The target is [ribosomal protein bS18]-alanine N-acetyltransferase from Neptunicella marina: MSYANFLSCLSGKYFAFVAYQNEQLVGLYLAHQVLDELTLIEVGVAPEYRGKGYGKALMQHFEQQGVKRGAQQFWLEVRESNHIAIALYQSLDFSEIEIRKNYYPSENGHENAVVMSKFTF

The starting antibody Fv, with heavy (HC) and light (LC) chains each numbered sequentially: VH: QVQLVQSGAEVKKPGASVKVSCRASGYDFTEYPISWVRQAPGQGLEWMGWINPERGKADYSQKLQGRVTMTTDTSTNTVYMELRTLQSDDTAVYYCARVVGTPFFPGRFFIMDVWGQGTTVTVSS VL: DVVMTQSPLSLPVTLGQPASISCRSSQSLLDKYRRNLLNWFQQGPGQSPRRLIYKASRLDSGVPDRFSGSGSGTDFTLKISRVEAEDVGVYYCMQNLDERPTFGGGTKVEIK

Folding the sequences together gives this model.
Amino acid sequence: MSYANFLSCLSGKYFAFVAYQNEQLVGLYLAHQVLDELTLIEVGVAPEYRGKGYGKALMQHFEQQGVKRGAQQFWLEVRESNHIAIALYQSLDFSEIEIRKNYYPSENGHENAVVMSKFTF
Amino acid sequence: QVQLVQSGAEVKKPGASVKVSCRASGYDFTEYPISWVRQAPGQGLEWMGWINPERGKADYSQKLQGRVTMTTDTSTNTVYMELRTLQSDDTAVYYCARVVGTPFFPGRFFIMDVWGQGTTVTVSS
Amino acid sequence: DVVMTQSPLSLPVTLGQPASISCRSSQSLLDKYRRNLLNWFQQGPGQSPRRLIYKASRLDSGVPDRFSGSGSGTDFTLKISRVEAEDVGVYYCMQNLDERPTFGGGTKVEIK
Repeated sequence: MSYANFLSCLSGKYFAFVAYQNEQLVGLYLAHQVLDELTLIEVGVAPEYRGKGYGKALMQHFEQQGVKRGAQQFWLEVRESNHIAIALYQSLDFSEIEIRKNYYPSENGHENAVVMSKFTF
Repeated sequence: QVQLVQSGAEVKKPGASVKVSCRASGYDFTEYPISWVRQAPGQGLEWMGWINPERGKADYSQKLQGRVTMTTDTSTNTVYMELRTLQSDDTAVYYCARVVGTPFFPGRFFIMDVWGQGTTVTVSS
Repeated sequence: DVVMTQSPLSLPVTLGQPASISCRSSQSLLDKYRRNLLNWFQQGPGQSPRRLIYKASRLDSGVPDRFSGSGSGTDFTLKISRVEAEDVGVYYCMQNLDERPTFGGGTKVEIK
């Protein structure tokens, strides 16, 4: 799977990569950096490629790029109901740090966000 | 190159107001808050407040609440700080500074990174 | 209100010798996310402040490695291993624990 950098020329605040397999779009991620803290703003796998391990590969690439860029801590937020993503992040040694009550809109109101973090070396 | 350029020196009488401008360039103005910090002659730094240019929302120090107003003009990438009911102890150099911060998590980390050149405001009777 | 106390107020040093500046806070600056929210700024004569160190010990980009920060909780130290002429100025610690920063009173470093 190959990765292309789309946001390298911006203010230095964001970076993003798009993943391809056989020239087909597989997924992307967008990251925000402040000093030694990286936040995963967006990560997504194209619908036809979901459930095949590409989410883990995107996260591993994000972490490798973060370490290369001097990150000491990674952050993300995820819907509390997104058990698949939470399990993935936990398998990558992210820890649940906090719950943000009613952070995400849902069909019948709002849903909590789980804030997760991981330290690097 | 990121740059903050402030308006020129001001001399005011007690009871007047002053409005200092801070024009940003070299970055996306709406993505970074601006802080104001002042320094009286021979004294240390005193934080005055932050403003978020995207929403125009400001947070002020408790000491200055009610006397200070910060506004933005996104068409000119400019932040304004107005201090009202000036007294002699408001004589200071006023700095604007760009703030970097984490985007949306609890325990937000905010810190100044680029500072303007400063604007001297003298309040004399 | 987090009170920041610096010592000494004035620090005359000989060129090439070490310097050490202390900063104490009225409450712990170690947050629940394992960050020490204490930062150091340098202000040269007639200049605007510039950031030297964030999170107690992290050197900012372009800051010489003769500068170092240490400490945790309430007690913090800035060290200059070998003072150079361009290091003259006032050094301020600043806490950013709750998005309402406060500064120490400053330490003036001068060459004797």

Every structure and effect described here is computed rather than measured.

## Trial 1: Both chains

What happens with aspartate in place of HC Glu31, leucine in place of HC Phe104 and LC Arg35, and glycine in place of LC Tyr54?

Result: The design is predicted to bind far worse. The original residues meet the target's Lys13 (HC Glu31), Thr39 and Glu77 (HC Phe104), Glu37 (LC Arg35), and Leu35 and Asp36 (LC Tyr54). The variant cannot be placed reliably, so the cause is unclear. The starting design remains the template.

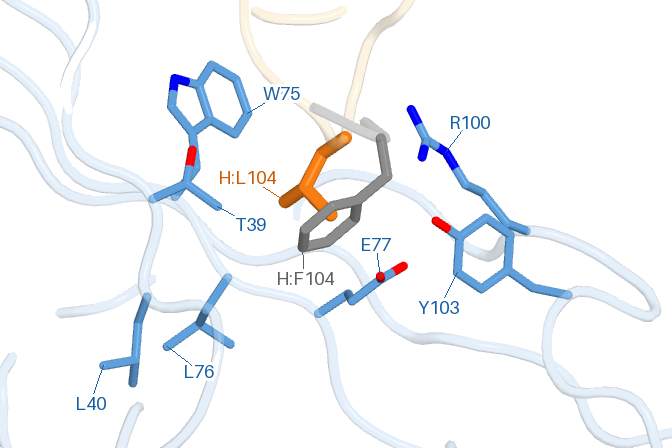
Leucine in place of HC Phe104 near Thr39 and Glu77, with the old side chain gray, the new one orange and target residues blue. Dashes in these pictures mark polar contacts in a single prediction; the discussion ignores those that don't recur across predictions.

## Trial 2: HC loops

What about aspartate in place of HC Tyr32, asparagine in place of HC Thr102, and leucine in place of HC Val100 and Phe110?

Result: These substitutions are expected to help, and the variant becomes the template. HC Asp32 turns packing against the target's Lys13 into a salt bridge. HC Asn102 hydrogen-bonds to target Glu37 and Thr39, where threonine only packed against Glu37. HC Leu100 contacts target Leu35 instead of Val34, while position 110 makes no steady contact. Better polar pairing may explain the gain.

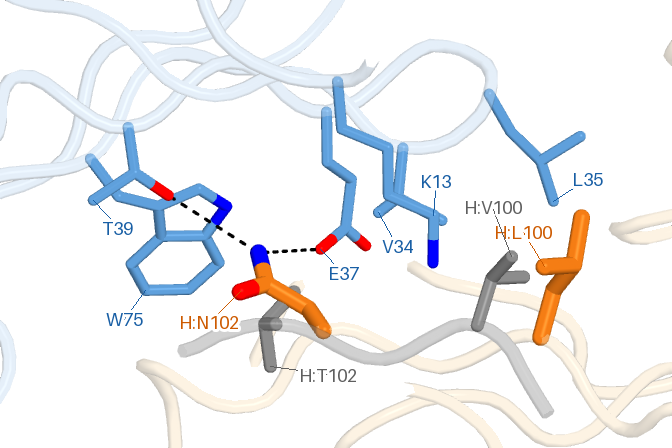
Asparagine in place of HC Thr102 and leucine in place of HC Val100, near target Val34, Leu35, Glu37 and Thr39.

## Trial 3: LC 58

Does lysine in place of LC Arg58 matter?

Result: It is predicted to be harmless, and the template stays. Lysine, also positively charged, keeps CDR-L2's salt bridge to target Asp36 and hydrogen bond to Gln72.

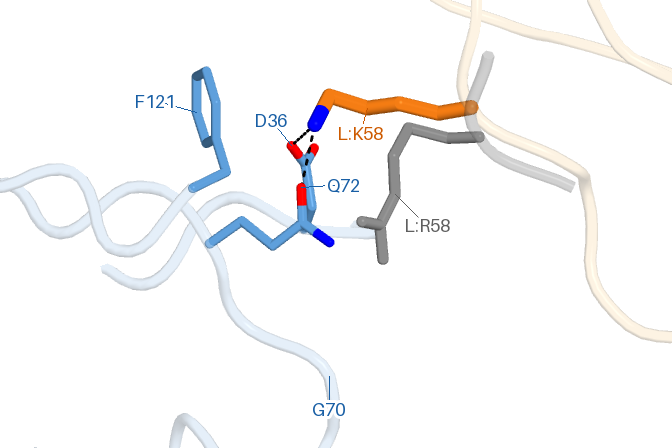
Lysine in place of LC Arg58, beside target Asp36 and Gln72.

## Trial 4: CDR-H1 and CDR-L1

How does the template fare with leucine in place of HC Glu31 and LC Arg34, and phenylalanine in place of LC Arg35?

Result: The set is expected to hurt badly and is dropped. HC position 31 loses a hydrogen bond to target Ser11 and a salt bridge to Lys13. LC position 34 leaves target Phe119, and LC Phe35 trades a salt bridge with Glu37 for packing against Gln73 and Phe119. Nonpolar replacements probably cannot make up for all the lost pairings.

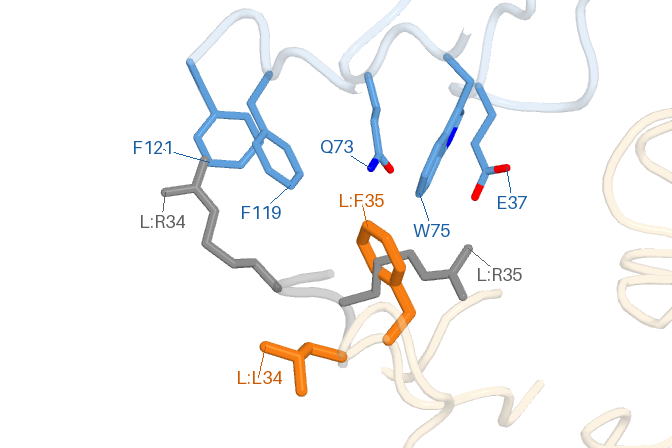
Leucine and phenylalanine in place of LC Arg34 and Arg35, near target Glu37, Gln73 and Phe119.

## Trial 5: HC 101

What does tyrosine in place of HC Gly101 do?

Result: The variant is predicted to bind better and takes over as the template. Glycine only grazes target Val34, whereas tyrosine brings a backbone hydrogen bond to Lys13. Further along CDR-H3, Phe105 gains contact with target Glu98 and Pro106 with Trp75, though some other contacts disappear. Replacing flexible glycine may settle the loop.

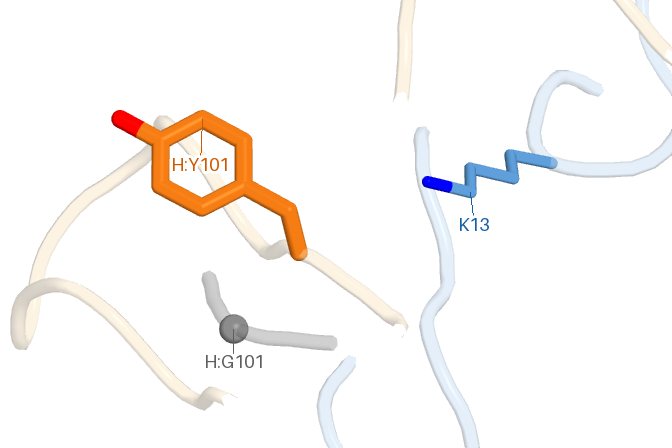
Tyrosine in place of HC Gly101, beside target Lys13.

## Trial 6: HC 105 and the LC

What follows from leucine in place of HC Phe105 and LC Arg35, with serine in place of LC Arg58?

Result: Predicted binding barely changes, so the template is kept. HC Phe105 covers target Trp75, Glu98, Arg100 and Val115, but leucine reaches only Trp75. Both LC salt bridges, to target Glu37 and Asp36, vanish. New contacts may compensate: HC Arg108 pairs with Glu37, LC Leu35 reaches Phe119, and HC Leu110 settles on the target's Val34 and Leu35.

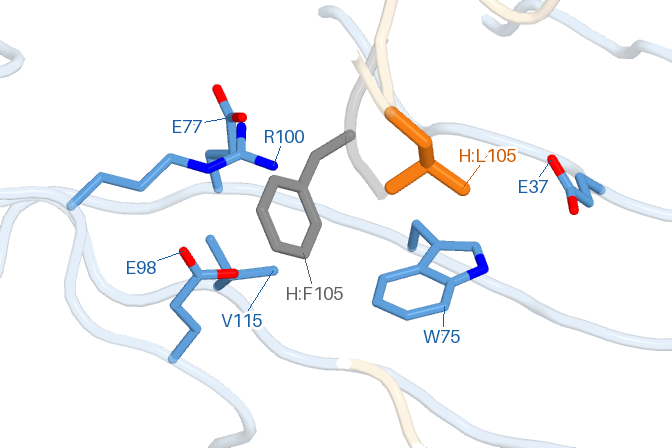
Leucine in place of HC Phe105, near target Trp75, Glu98, Arg100 and Val115.

## Trial 7: Along CDR-H3

What about tryptophan in place of HC Tyr101, methionine in place of HC Pro106 and alanine in place of HC Phe109?

Result: The combination is predicted to be harmful and is set aside. Tryptophan lacks the backbone bond to target Lys13, and alanine gives up phenylalanine's packing on Leu35 and Glu37. Methionine still touches target Trp75, but may loosen a loop that proline restrains.

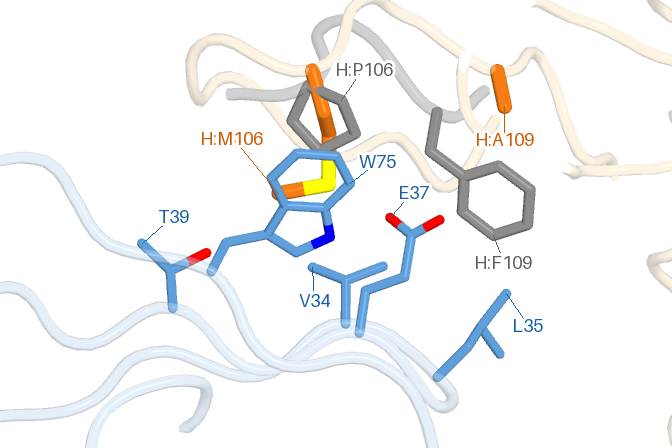
Methionine in place of HC Pro106 and alanine in place of HC Phe109, near target Leu35, Glu37 and Trp75.

## Trial 8: HC 101 again

Does isoleucine in place of HC Tyr101 make a difference?

Result: The expected effect is neutral, and tyrosine stays. Isoleucine only brushes target Lys13 and Val34, so neither the ring nor the backbone bond seems essential. That fits the idea that replacing glycine is what counts.

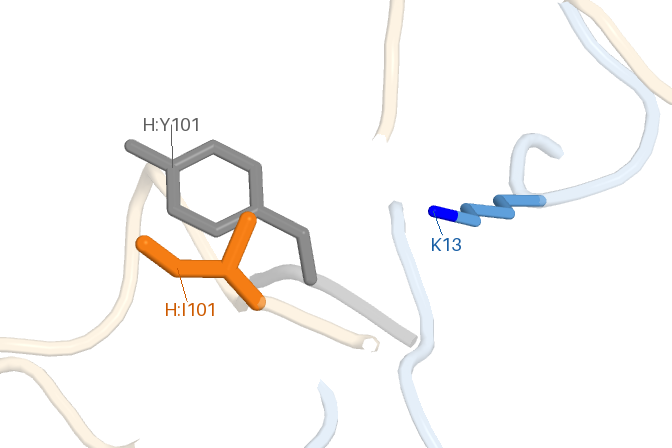
Isoleucine in place of HC Tyr101, beside target Lys13.

## Trial 9: CDR-H3 and CDR-L1

What comes of asparagine in place of HC Phe105, isoleucine in place of HC Pro106 and leucine in place of LC Arg34?

Result: This design is predicted to bind worse and is not kept. HC Asn105 hydrogen-bonds to target Glu37 but retains only Trp75 of the ring's partners, while HC Ile106 shifts from Trp75 to Glu98 and Arg100. HC Asn102 loses its bond to Glu37, and LC position 34 again leaves Phe119. Any of these could contribute.

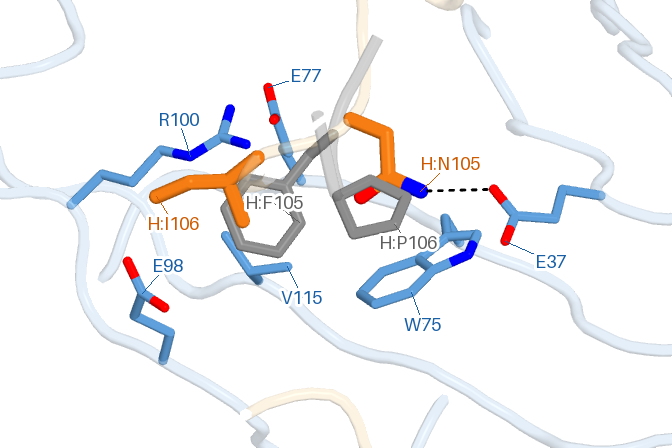
Asparagine and isoleucine in place of HC Phe105 and Pro106, near target Glu37, Trp75, Glu98 and Arg100.

## Trial 10: CDR-H2 and CDR-L2

How about aspartate in place of HC Asn52, lysine in place of LC Arg58 and phenylalanine in place of LC Asp60?

Result: Together they are predicted to be helpful, and all three enter the template. LC Phe60 packs against target Leu35, where aspartate made no steady contact, and HC Leu110 now rests on Val34, Leu35 and Glu37. LC Lys58 preserves arginine's polar bonds, and HC position 52 stays off the target. Covering the hydrophobic Val34 and Leu35 is a plausible explanation, though no trial isolates it.

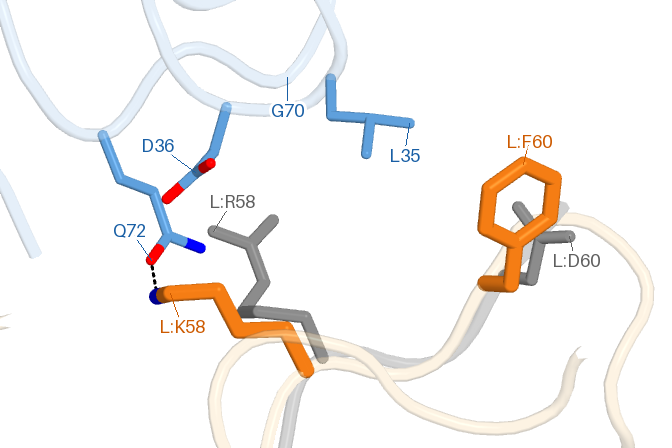
Lysine in place of LC Arg58 and phenylalanine in place of LC Asp60, near target Leu35, Asp36 and Gln72.

## Trial 11: HC 104

What does leucine in place of HC Phe104 do alone?

Result: It is expected to hurt, so phenylalanine stays. The ring spans target His32, Thr39 and Ile41, while leucine misses Ile41, suggesting that this stretch of strands needs the larger side chain.

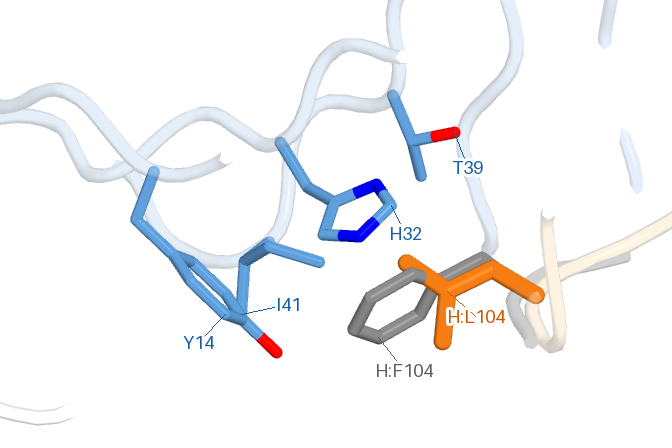
Leucine in place of HC Phe104, near target His32, Thr39 and Ile41.

## Trial 12: HC 102

What happens with threonine in place of HC Asn102?

Result: Restoring the original residue is predicted to be harmful, and the template stands. Asparagine packs against target Val34 and hydrogen-bonds to Glu37, but threonine merely skims His32 and Val34. The amide probably reaches Glu37 better than the shorter hydroxyl.

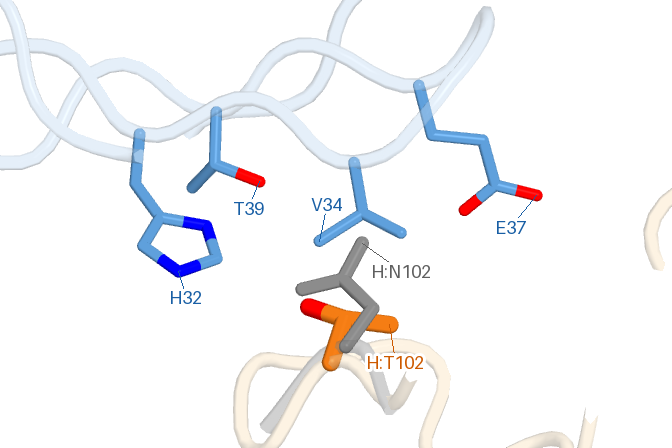
Threonine in place of HC Asn102, near target His32, Val34 and Glu37.

## Trial 13: Charges and rings

What about tyrosine in place of HC Asp28, aspartate in place of HC Tyr101, lysine in place of HC Phe105 and phenylalanine in place of LC Tyr54?

Result: Worse binding is predicted, leaving the template unchanged. HC Tyr28 adds packing on target Leu10 and Ser11, and HC Asp101 forms a salt bridge with Lys13. However, HC Lys105 keeps only target Trp75, and LC Phe54 holds Leu35 but loses Asp36. The losses may outweigh the gains.

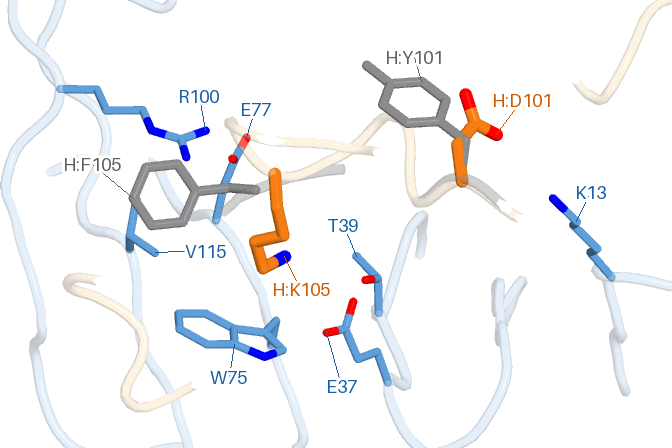
Aspartate in place of HC Tyr101 and lysine in place of HC Phe105, near target Lys13, Trp75 and Arg100.

## Trial 14: HC 28, HC 103 and LC 59

What is the effect of threonine in place of HC Asp28, valine in place of HC Pro103 and arginine in place of LC Leu59?

Result: The set is expected to hurt and is dropped. HC position 28 hardly meets the target before or after, and LC position 59 has no steady contact. Valine largely loses proline's packing on target His32, and HC Leu110 slips off Leu35 and Glu37, perhaps because the loop changes shape.

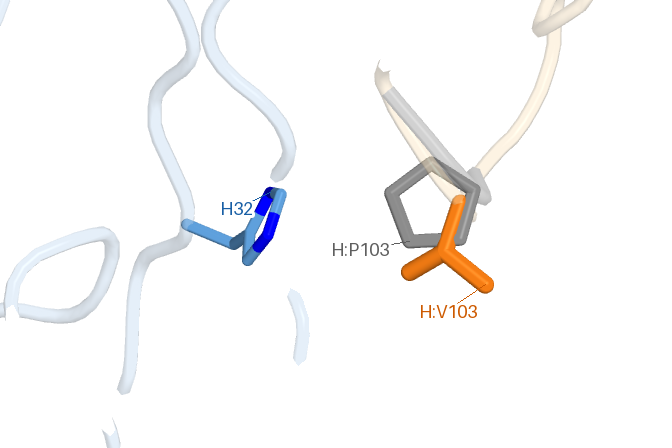
Valine in place of HC Pro103, beside target His32.

## What this target wants

The best design, from trial 10, is predicted to bind far better than the starting antibody: VH: QVQLVQSGAEVKKPGASVKVSCRASGYDFTEDPISWVRQAPGQGLEWMGWIDPERGKADYSQKLQGRVTMTTDTSTNTVYMELRTLQSDDTAVYYCARVLYNPFFPGRFLIMDVWGQGTTVTVSS VL: DVVMTQSPLSLPVTLGQPASISCRSSQSLLDKYRRNLLNWFQQGPGQSPRRLIYKASKLFSGVPDRFSGSGSGTDFTLKISRVEAEDVGVYYCMQNLDERPTFGGGTKVEIK

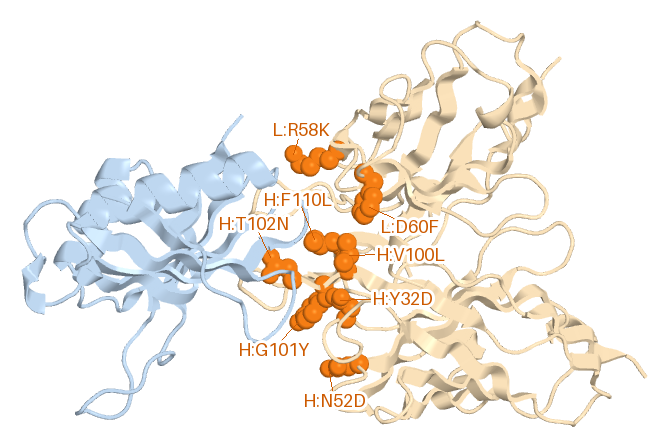
The final complex, with the target pale blue, the binder pale orange and side chains that differ from the start as orange spheres.

The predictions favor a CDR-H3 with asparagine at HC 102 for target Glu37 and phenylalanine at HC 104 for His32, Thr39 and Ile41. At HC 101, tyrosine or isoleucine is preferable to glycine. HC Phe105 covers the area around target Trp75, though leucine is tolerated in one combination.

The preferred design covers the target's Val34 and Leu35 with hydrophobic side chains from HC Leu100, HC Leu110, LC Tyr54 and LC Phe60. It also matches charges: HC Asp32 meets target Lys13, while LC Lys32, Arg35, Lys55 and Lys58 meet the acidic Asp36, Glu37 and Glu98. Arginine serves about as well at LC 58.

Avoid leucine at HC 104 and threonine at HC 102, each predicted to weaken binding alone. Be cautious about replacing HC Glu31, Pro103, Pro106 or LC Arg34, or making HC 105 polar: every such variant is predicted to bind worse, though always alongside other substitutions.